# Editing a minibinder against a Chloroflexota histidine phosphatase family protein

Target, a histidine phosphatase family protein from Chloroflexota: MKNLLLMRHAKSSFKEGEMPDFERPLSKRGEKDAPRMGKLLKDKNLVPDLILSSTAVRASRTAELVAEKCGYKGEIVYIQSLYLGEPEAYLEALRDLKDEDDRLQTVLVIGHNPGLESLLQLLTDHLDCLPTSAIAYLKVPVRSWSALTPQIIAGLENLWRPRDLK

Starting binder: MKVEILKELEVKRSKHGSIPSITYYYLARVDGVEYLVIVEIISWEEGEKPVFFLKPLNGEEVDEKTLKEHMEGFREFYKERQ

Folding the sequences together gives this model.
Amino acid sequence: MKNLLLMRHAKSSFKEGEMPDFERPLSKRGEKDAPRMGKLLKDKNLVPDLILSSTAVRASRTAELVAEKCGYKGEIVYIQSLYLGEPEAYLEALRDLKDEDDRLQTVLVIGHNPGLESLLQLLTDHLDCLPTSAIAYLKVPVRSWSALTPQIIAGLENLWRPRDLK
Amino acid sequence: MKVEILKELEVKRSKHGSIPSITYYYLARVDGVEYLVIVEIISWEEGEKPVFFLKPLNGEEVDEKTLKEHMEGFREFYKERQ
């Protein structure tokens, strides 16, 4: 049984001009919400063993803030294919994990919609929305990440939104 | 909940890596709200799983709870026709 945490990046700002989407930074609200979600993970005893993130600025910054607040000590693994990726990209990233000695019990993935909402629907049959900074907590009935497939039925244990926190 | 298919639109074939998918597009109405409906069927080894999205039309805003309810209703409607 593995713990999968799916997180949509925190709220980004809208910038005028020629700024590429990839470079859009977090808004002031996003900078506030991401560490609150990191504290939530620590308080729930869900500090990740590994953090995977899209390479986009808004995702990588979210990952840094969450890692700092939850007490994650490892390196954050940045994966380009998660940037606006389809659900397959997330599945492939998870299936490719080298989990010798069963050390990767809890994995946090930080990415984008609609791919993350698609993955949630695919794995759990839940049609819940993932607003920015939301974390969906899944229980995945596999012994190894390499056994993850779209046909797996995972349980949705919880879905936390920043507005649900104090 | 009343679900109506107003028009069957485009059918699109693609691959996720080496895995084929078929995407169906519909114009539909759910409890009076019109949507572009996207049903993506992903084929993976021993099965197919649809993924559903409903995008409101005509600039309508639909709150998250209502959208979830309408998506659930469309999914039930869709599966009964399969």

All structures and outcomes here come from computed predictions, not from measurements.

## Design 1: P20T

Per the model, P20T probably boosts affinity for the target. The proline, in the binder's second strand, has no stable contact, and threonine only grazes target E88. Nearby, binder S14 gains a hydrogen bond to E88, I19 reaches target L91, and H16 trades target E86 for A89. Threonine suits a strand better than proline, so the benefit may come through the backbone. This design becomes the incumbent.

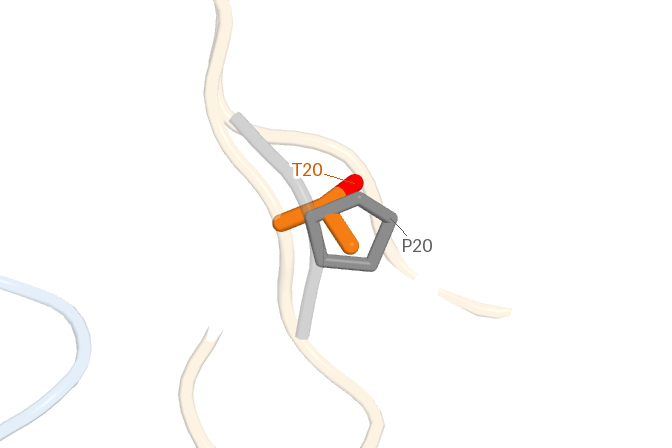
P20T, with the old binder overlaid on the new pose and no target residue near enough to draw; close-ups show old side chains gray, new ones orange and target residues blue. In every panel, a dashed line is a polar contact in that particular model; the text counts only contacts that most of the models share.

## Design 2: H16R + V51T

H16R + V51T versus the incumbent: stronger predicted binding. In the first strand, arginine keeps histidine's contacts with target E88 and A89 and adds a salt bridge to E92. In the fourth, threonine touches target S118, Q121 and L122, just as the similarly sized valine does. The new charge pair is a plausible cause, but neither edit is tested alone. Both carry forward.

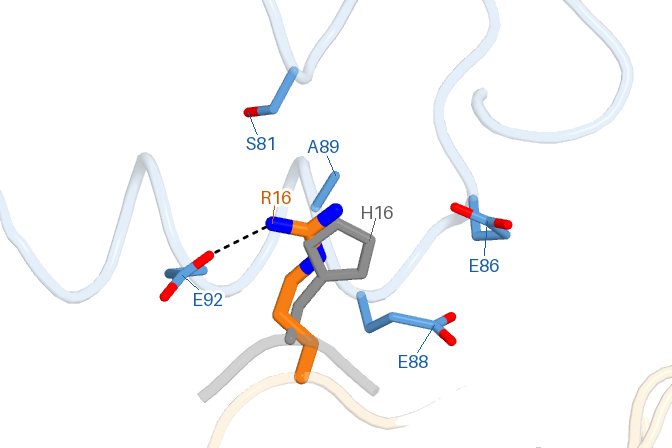
H16R beside target E88, A89 and E92.

## Design 3: T51Y

There is reason to expect that T51Y makes binding much weaker. Tyrosine retains target S118 and Q121 but exchanges L122 for P87, and binder S14 loses its hydrogen bond to E88. The ring is probably too bulky for a site that accommodates valine or threonine. T51 stays.

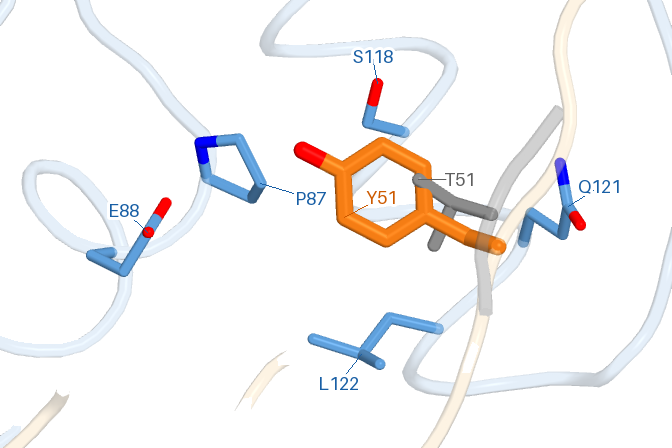
T51Y among target P87, S118, Q121 and L122.

## Design 4: F52K

Relative to the incumbent, F52K greatly weakens the predicted association. F52, in the fourth strand, hydrogen-bonds to target Q121 through its backbone. Lysine could do the same, but the model cannot place this variant reliably, so contacts offer no explanation. Perhaps the ring supports the binder's own fold. F52 stays.

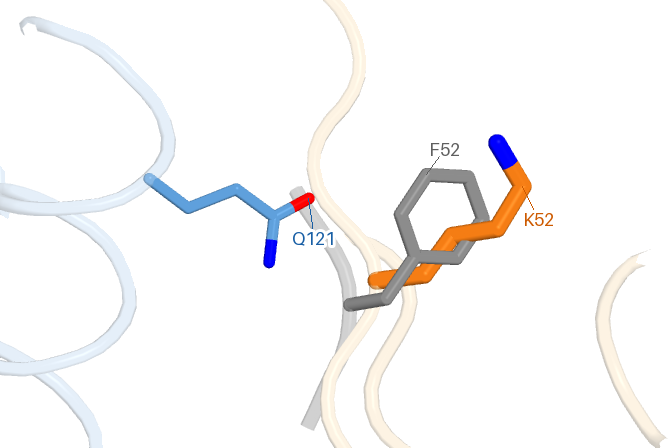
F52K with target Q121.

## Design 5: I42Y + W44F

Against the incumbent, the I42Y + W44F variant loses on predicted affinity. Both positions lie in the third strand. Tyrosine keeps isoleucine's contacts with target P87 and L122, reaches E88 and P150, and hydrogen-bonds to S118. Phenylalanine keeps tryptophan's contact with target P150 but trades Q151 for R95 and T149. Meanwhile, binder R16 loses its salt bridge to E92, which may offset the gains. Neither edit can be blamed alone, and both are dropped.

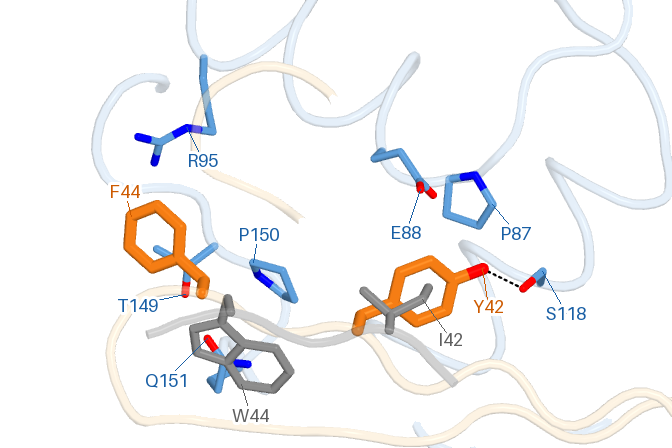
I42Y + W44F near target P87, S118, P150 and Q151.

## Design 6: K49L

Against the incumbent, K49L is predicted to leave a much poorer binder. From the fourth strand, lysine hydrogen-bonds to the backbones of target L122 and P150. Leucine still rests against L122, but its side chain has no donor for carbonyl oxygens, which likely explains the loss. K49 stays.

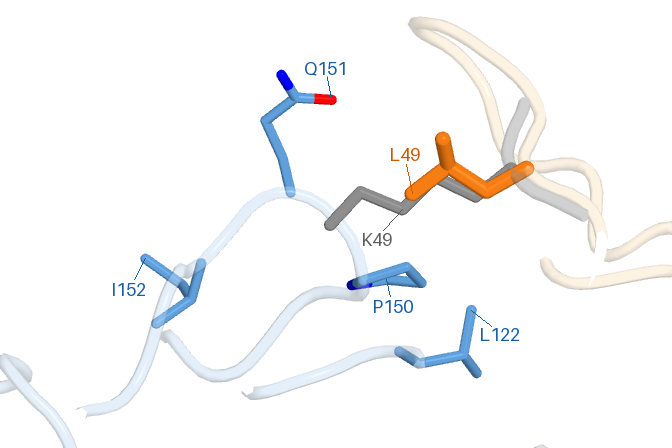
K49L near target L122 and P150.

## Design 7: E64K

Per the model, E64K probably lowers affinity sharply. On the binder's helix, glutamate touches target C129 and forms salt bridges with R161 and R163. Lysine only brushes those arginines, presumably because attraction has become repulsion. The edit is dropped.

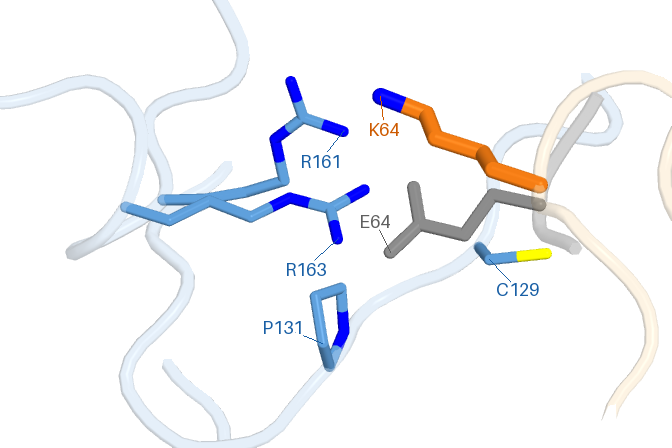
E64K facing target C129, R161 and R163.

## Design 8: S21Y

S21Y versus the incumbent: roughly equivalent predicted binding. Serine, in the second strand, hydrogen-bonds to target E88. Tyrosine instead lies against E88 and L91 and hydrogen-bonds to E92. Binder R16 gains a salt bridge to target D96 but loses its packing with E88 and A89. The exchanges appear to cancel, and the incumbent stands.

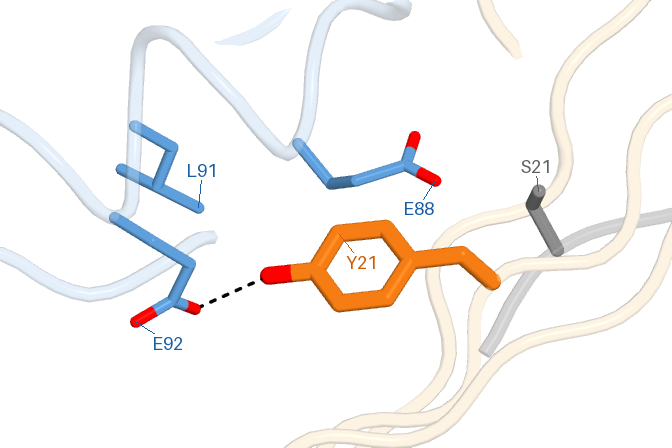
S21Y with target E88, L91 and E92.

## Design 9: T51Y + L67V

There is reason to expect that T51Y + L67V makes binding far weaker. In the incumbent, T51 meets target S118, Q121 and L122, while L67, on the helix, meets C129. The variant's placement is too uncertain to read new contacts. T51Y alone already brings a large predicted loss, so this says little about valine. Neither edit is kept.

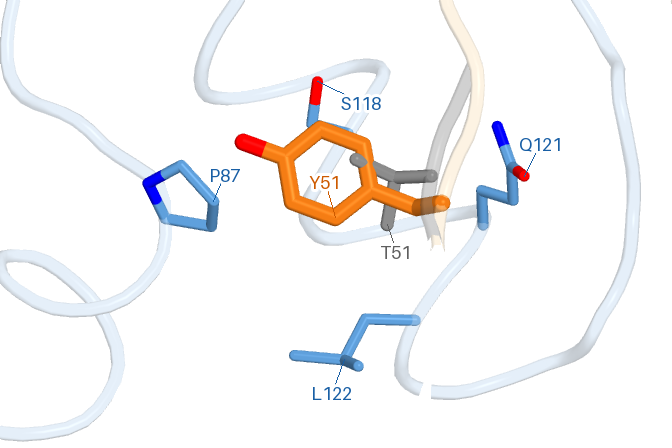
T51Y near target S118, Q121 and L122.

## Design 10: E64A

Relative to the incumbent, E64A weakens the modelled association. Alanine gives up the salt bridges to target R161 and R163 and holds no lasting contact. Removing the charge costs less than reversing it in design 7, suggesting that glutamate's attraction helps and lysine adds a penalty of its own. E64 stays.

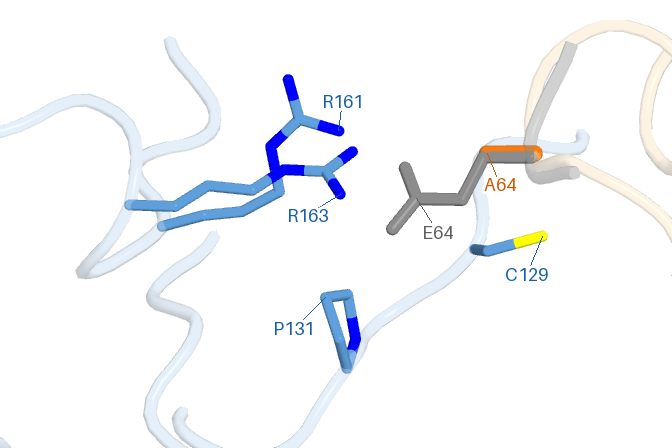
E64A facing target C129, R161 and R163.

## Design 11: E46T

Against the incumbent, the E46T variant loses on computed affinity. Glutamate, in a binder loop, only skims target Q151. Threonine hydrogen-bonds to it, but binder K49 loses its bond to the backbone of target P150, possibly a poor trade. The edit is dropped.

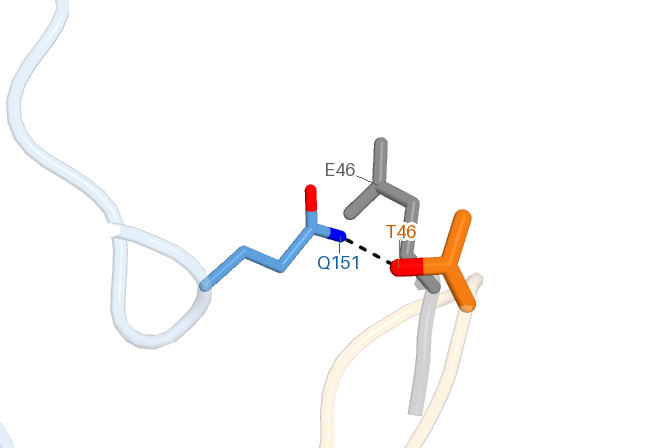
E46T beside target Q151.

## Design 12: R16M

Against the incumbent, R16M is predicted to leave a poorer binder. Methionine preserves the contacts with target E88, A89 and E92 but cannot form the salt bridge to E92. This suggests that the acidic patch rewards positive charge as well as a long side chain. R16 stays.

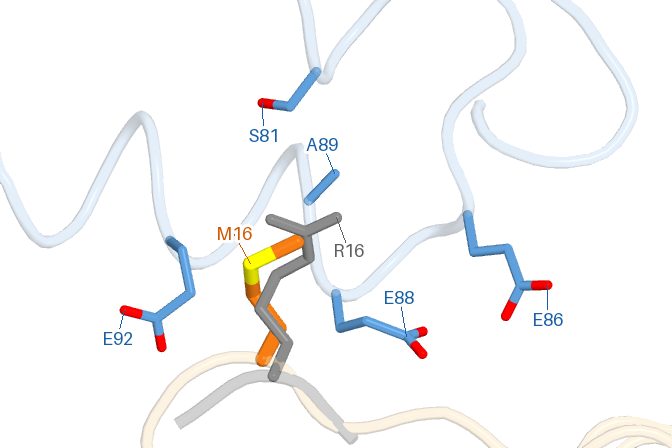
R16M beside target E88, A89 and E92.

## Design 13: E46L

Per the model, E46L probably lowers affinity. Leucine, like glutamate, makes only a glancing contact with target Q151, so local contacts do not explain the result. With both replacements faring worse, glutamate's charge or its effect on the loop may matter. E46 stays.

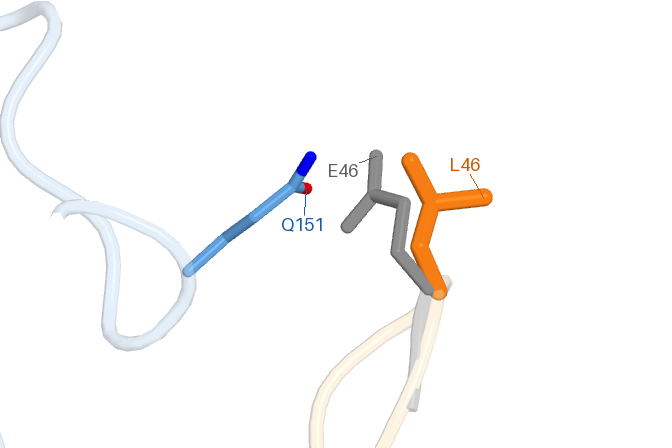
E46L beside target Q151.

## Design 14: S21F

S21F versus the incumbent: weaker predicted binding. Phenylalanine leans on target E88 but forfeits serine's hydrogen bond, and binder R16 loses contact with A89. Tyrosine, which breaks even, finds a new partner for its hydroxyl, so this position seems to need a hydrogen-bond donor. S21 stays.

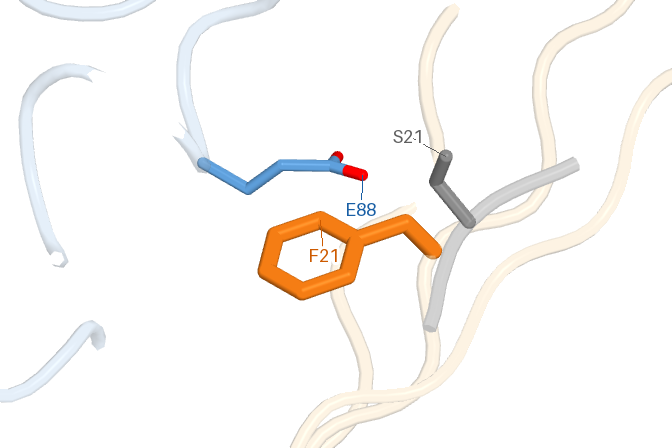
S21F against target E88.

## Design 15: L67I

There is reason to expect that L67I makes binding stronger. Both isomers touch target C129 from the helix. Elsewhere, binder T51 gains a hydrogen bond to target S118 and I38 reaches P114, while R75 loses its bond to the backbone of D125. The different branching may reseat the binder, though the contacts single out no cause. This design becomes the incumbent.

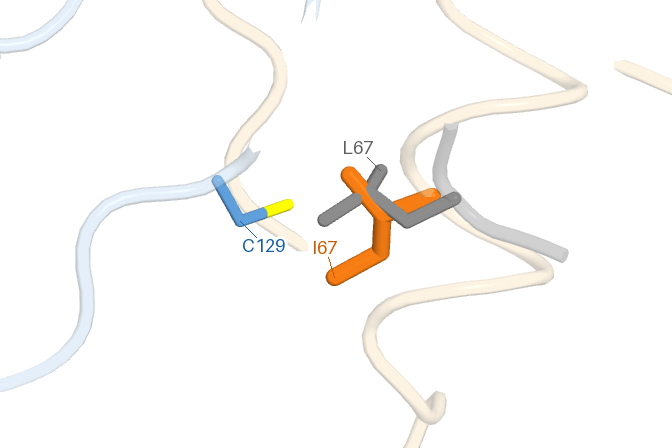
L67I against target C129.

## Design 16: M71K

Relative to the incumbent, M71K strengthens the predicted association. Methionine, on the helix, simply lies against target L127. Lysine keeps that contact, hydrogen-bonds to the L127 backbone and forms a salt bridge with target E117. Its carbon chain plausibly stands in for methionine while its charged tip satisfies polar neighbors. The edit carries forward.

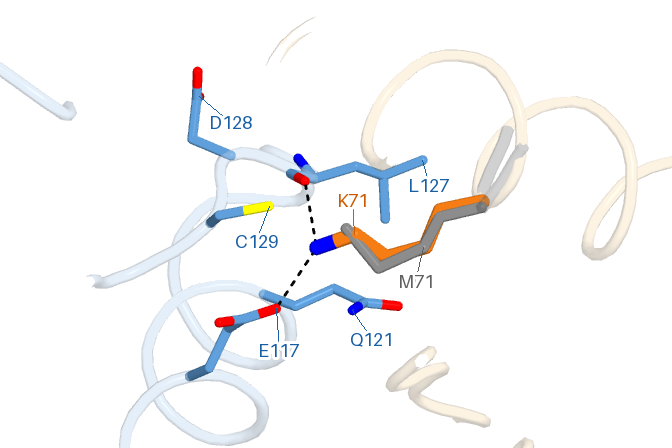
M71K among target E117, Q121, L127, D128 and C129.

## What this target wants

The best design overall is design 16, carrying H16R + P20T + V51T + L67I + M71K. It is predicted to bind far better than the starting binder, with a confidently modelled interface.

Final binder: MKVEILKELEVKRSKRGSITSITYYYLARVDGVEYLVIVEIISWEEGEKPTFFLKPLNGEEVDEKTIKEHKEGFREFYKERQ

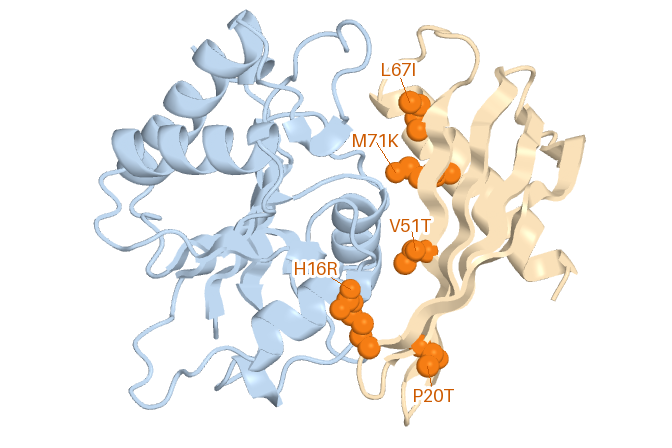
The final complex, with the target pale blue, the binder pale orange and side chains that differ from the start as orange spheres.

The predictions favor matched charges: binder R16 at target E92, binder E64 at target R161 and R163, and binder K71 at target E117. Binder K68 and R75 also pair with target D128 and D125, though neither is varied. Hydrogen-bond donors are favored at binder K49, facing the backbones of target L122 and P150, and at binder position 21, facing E88 or E92.

Between these anchors, the predictions favor a compact side chain at binder position 51, against target S118, Q121 and L122, and isoleucine at 67, against target C129. They also favor threonine over proline at binder position 20, and retaining E46 and F52 despite their modest side-chain contact with the target.

They disfavor tyrosine at binder position 51, lysine at 52 or 64, the I42Y + W44F pair, and nonpolar replacements at 16, 21, 46, 49 or 64.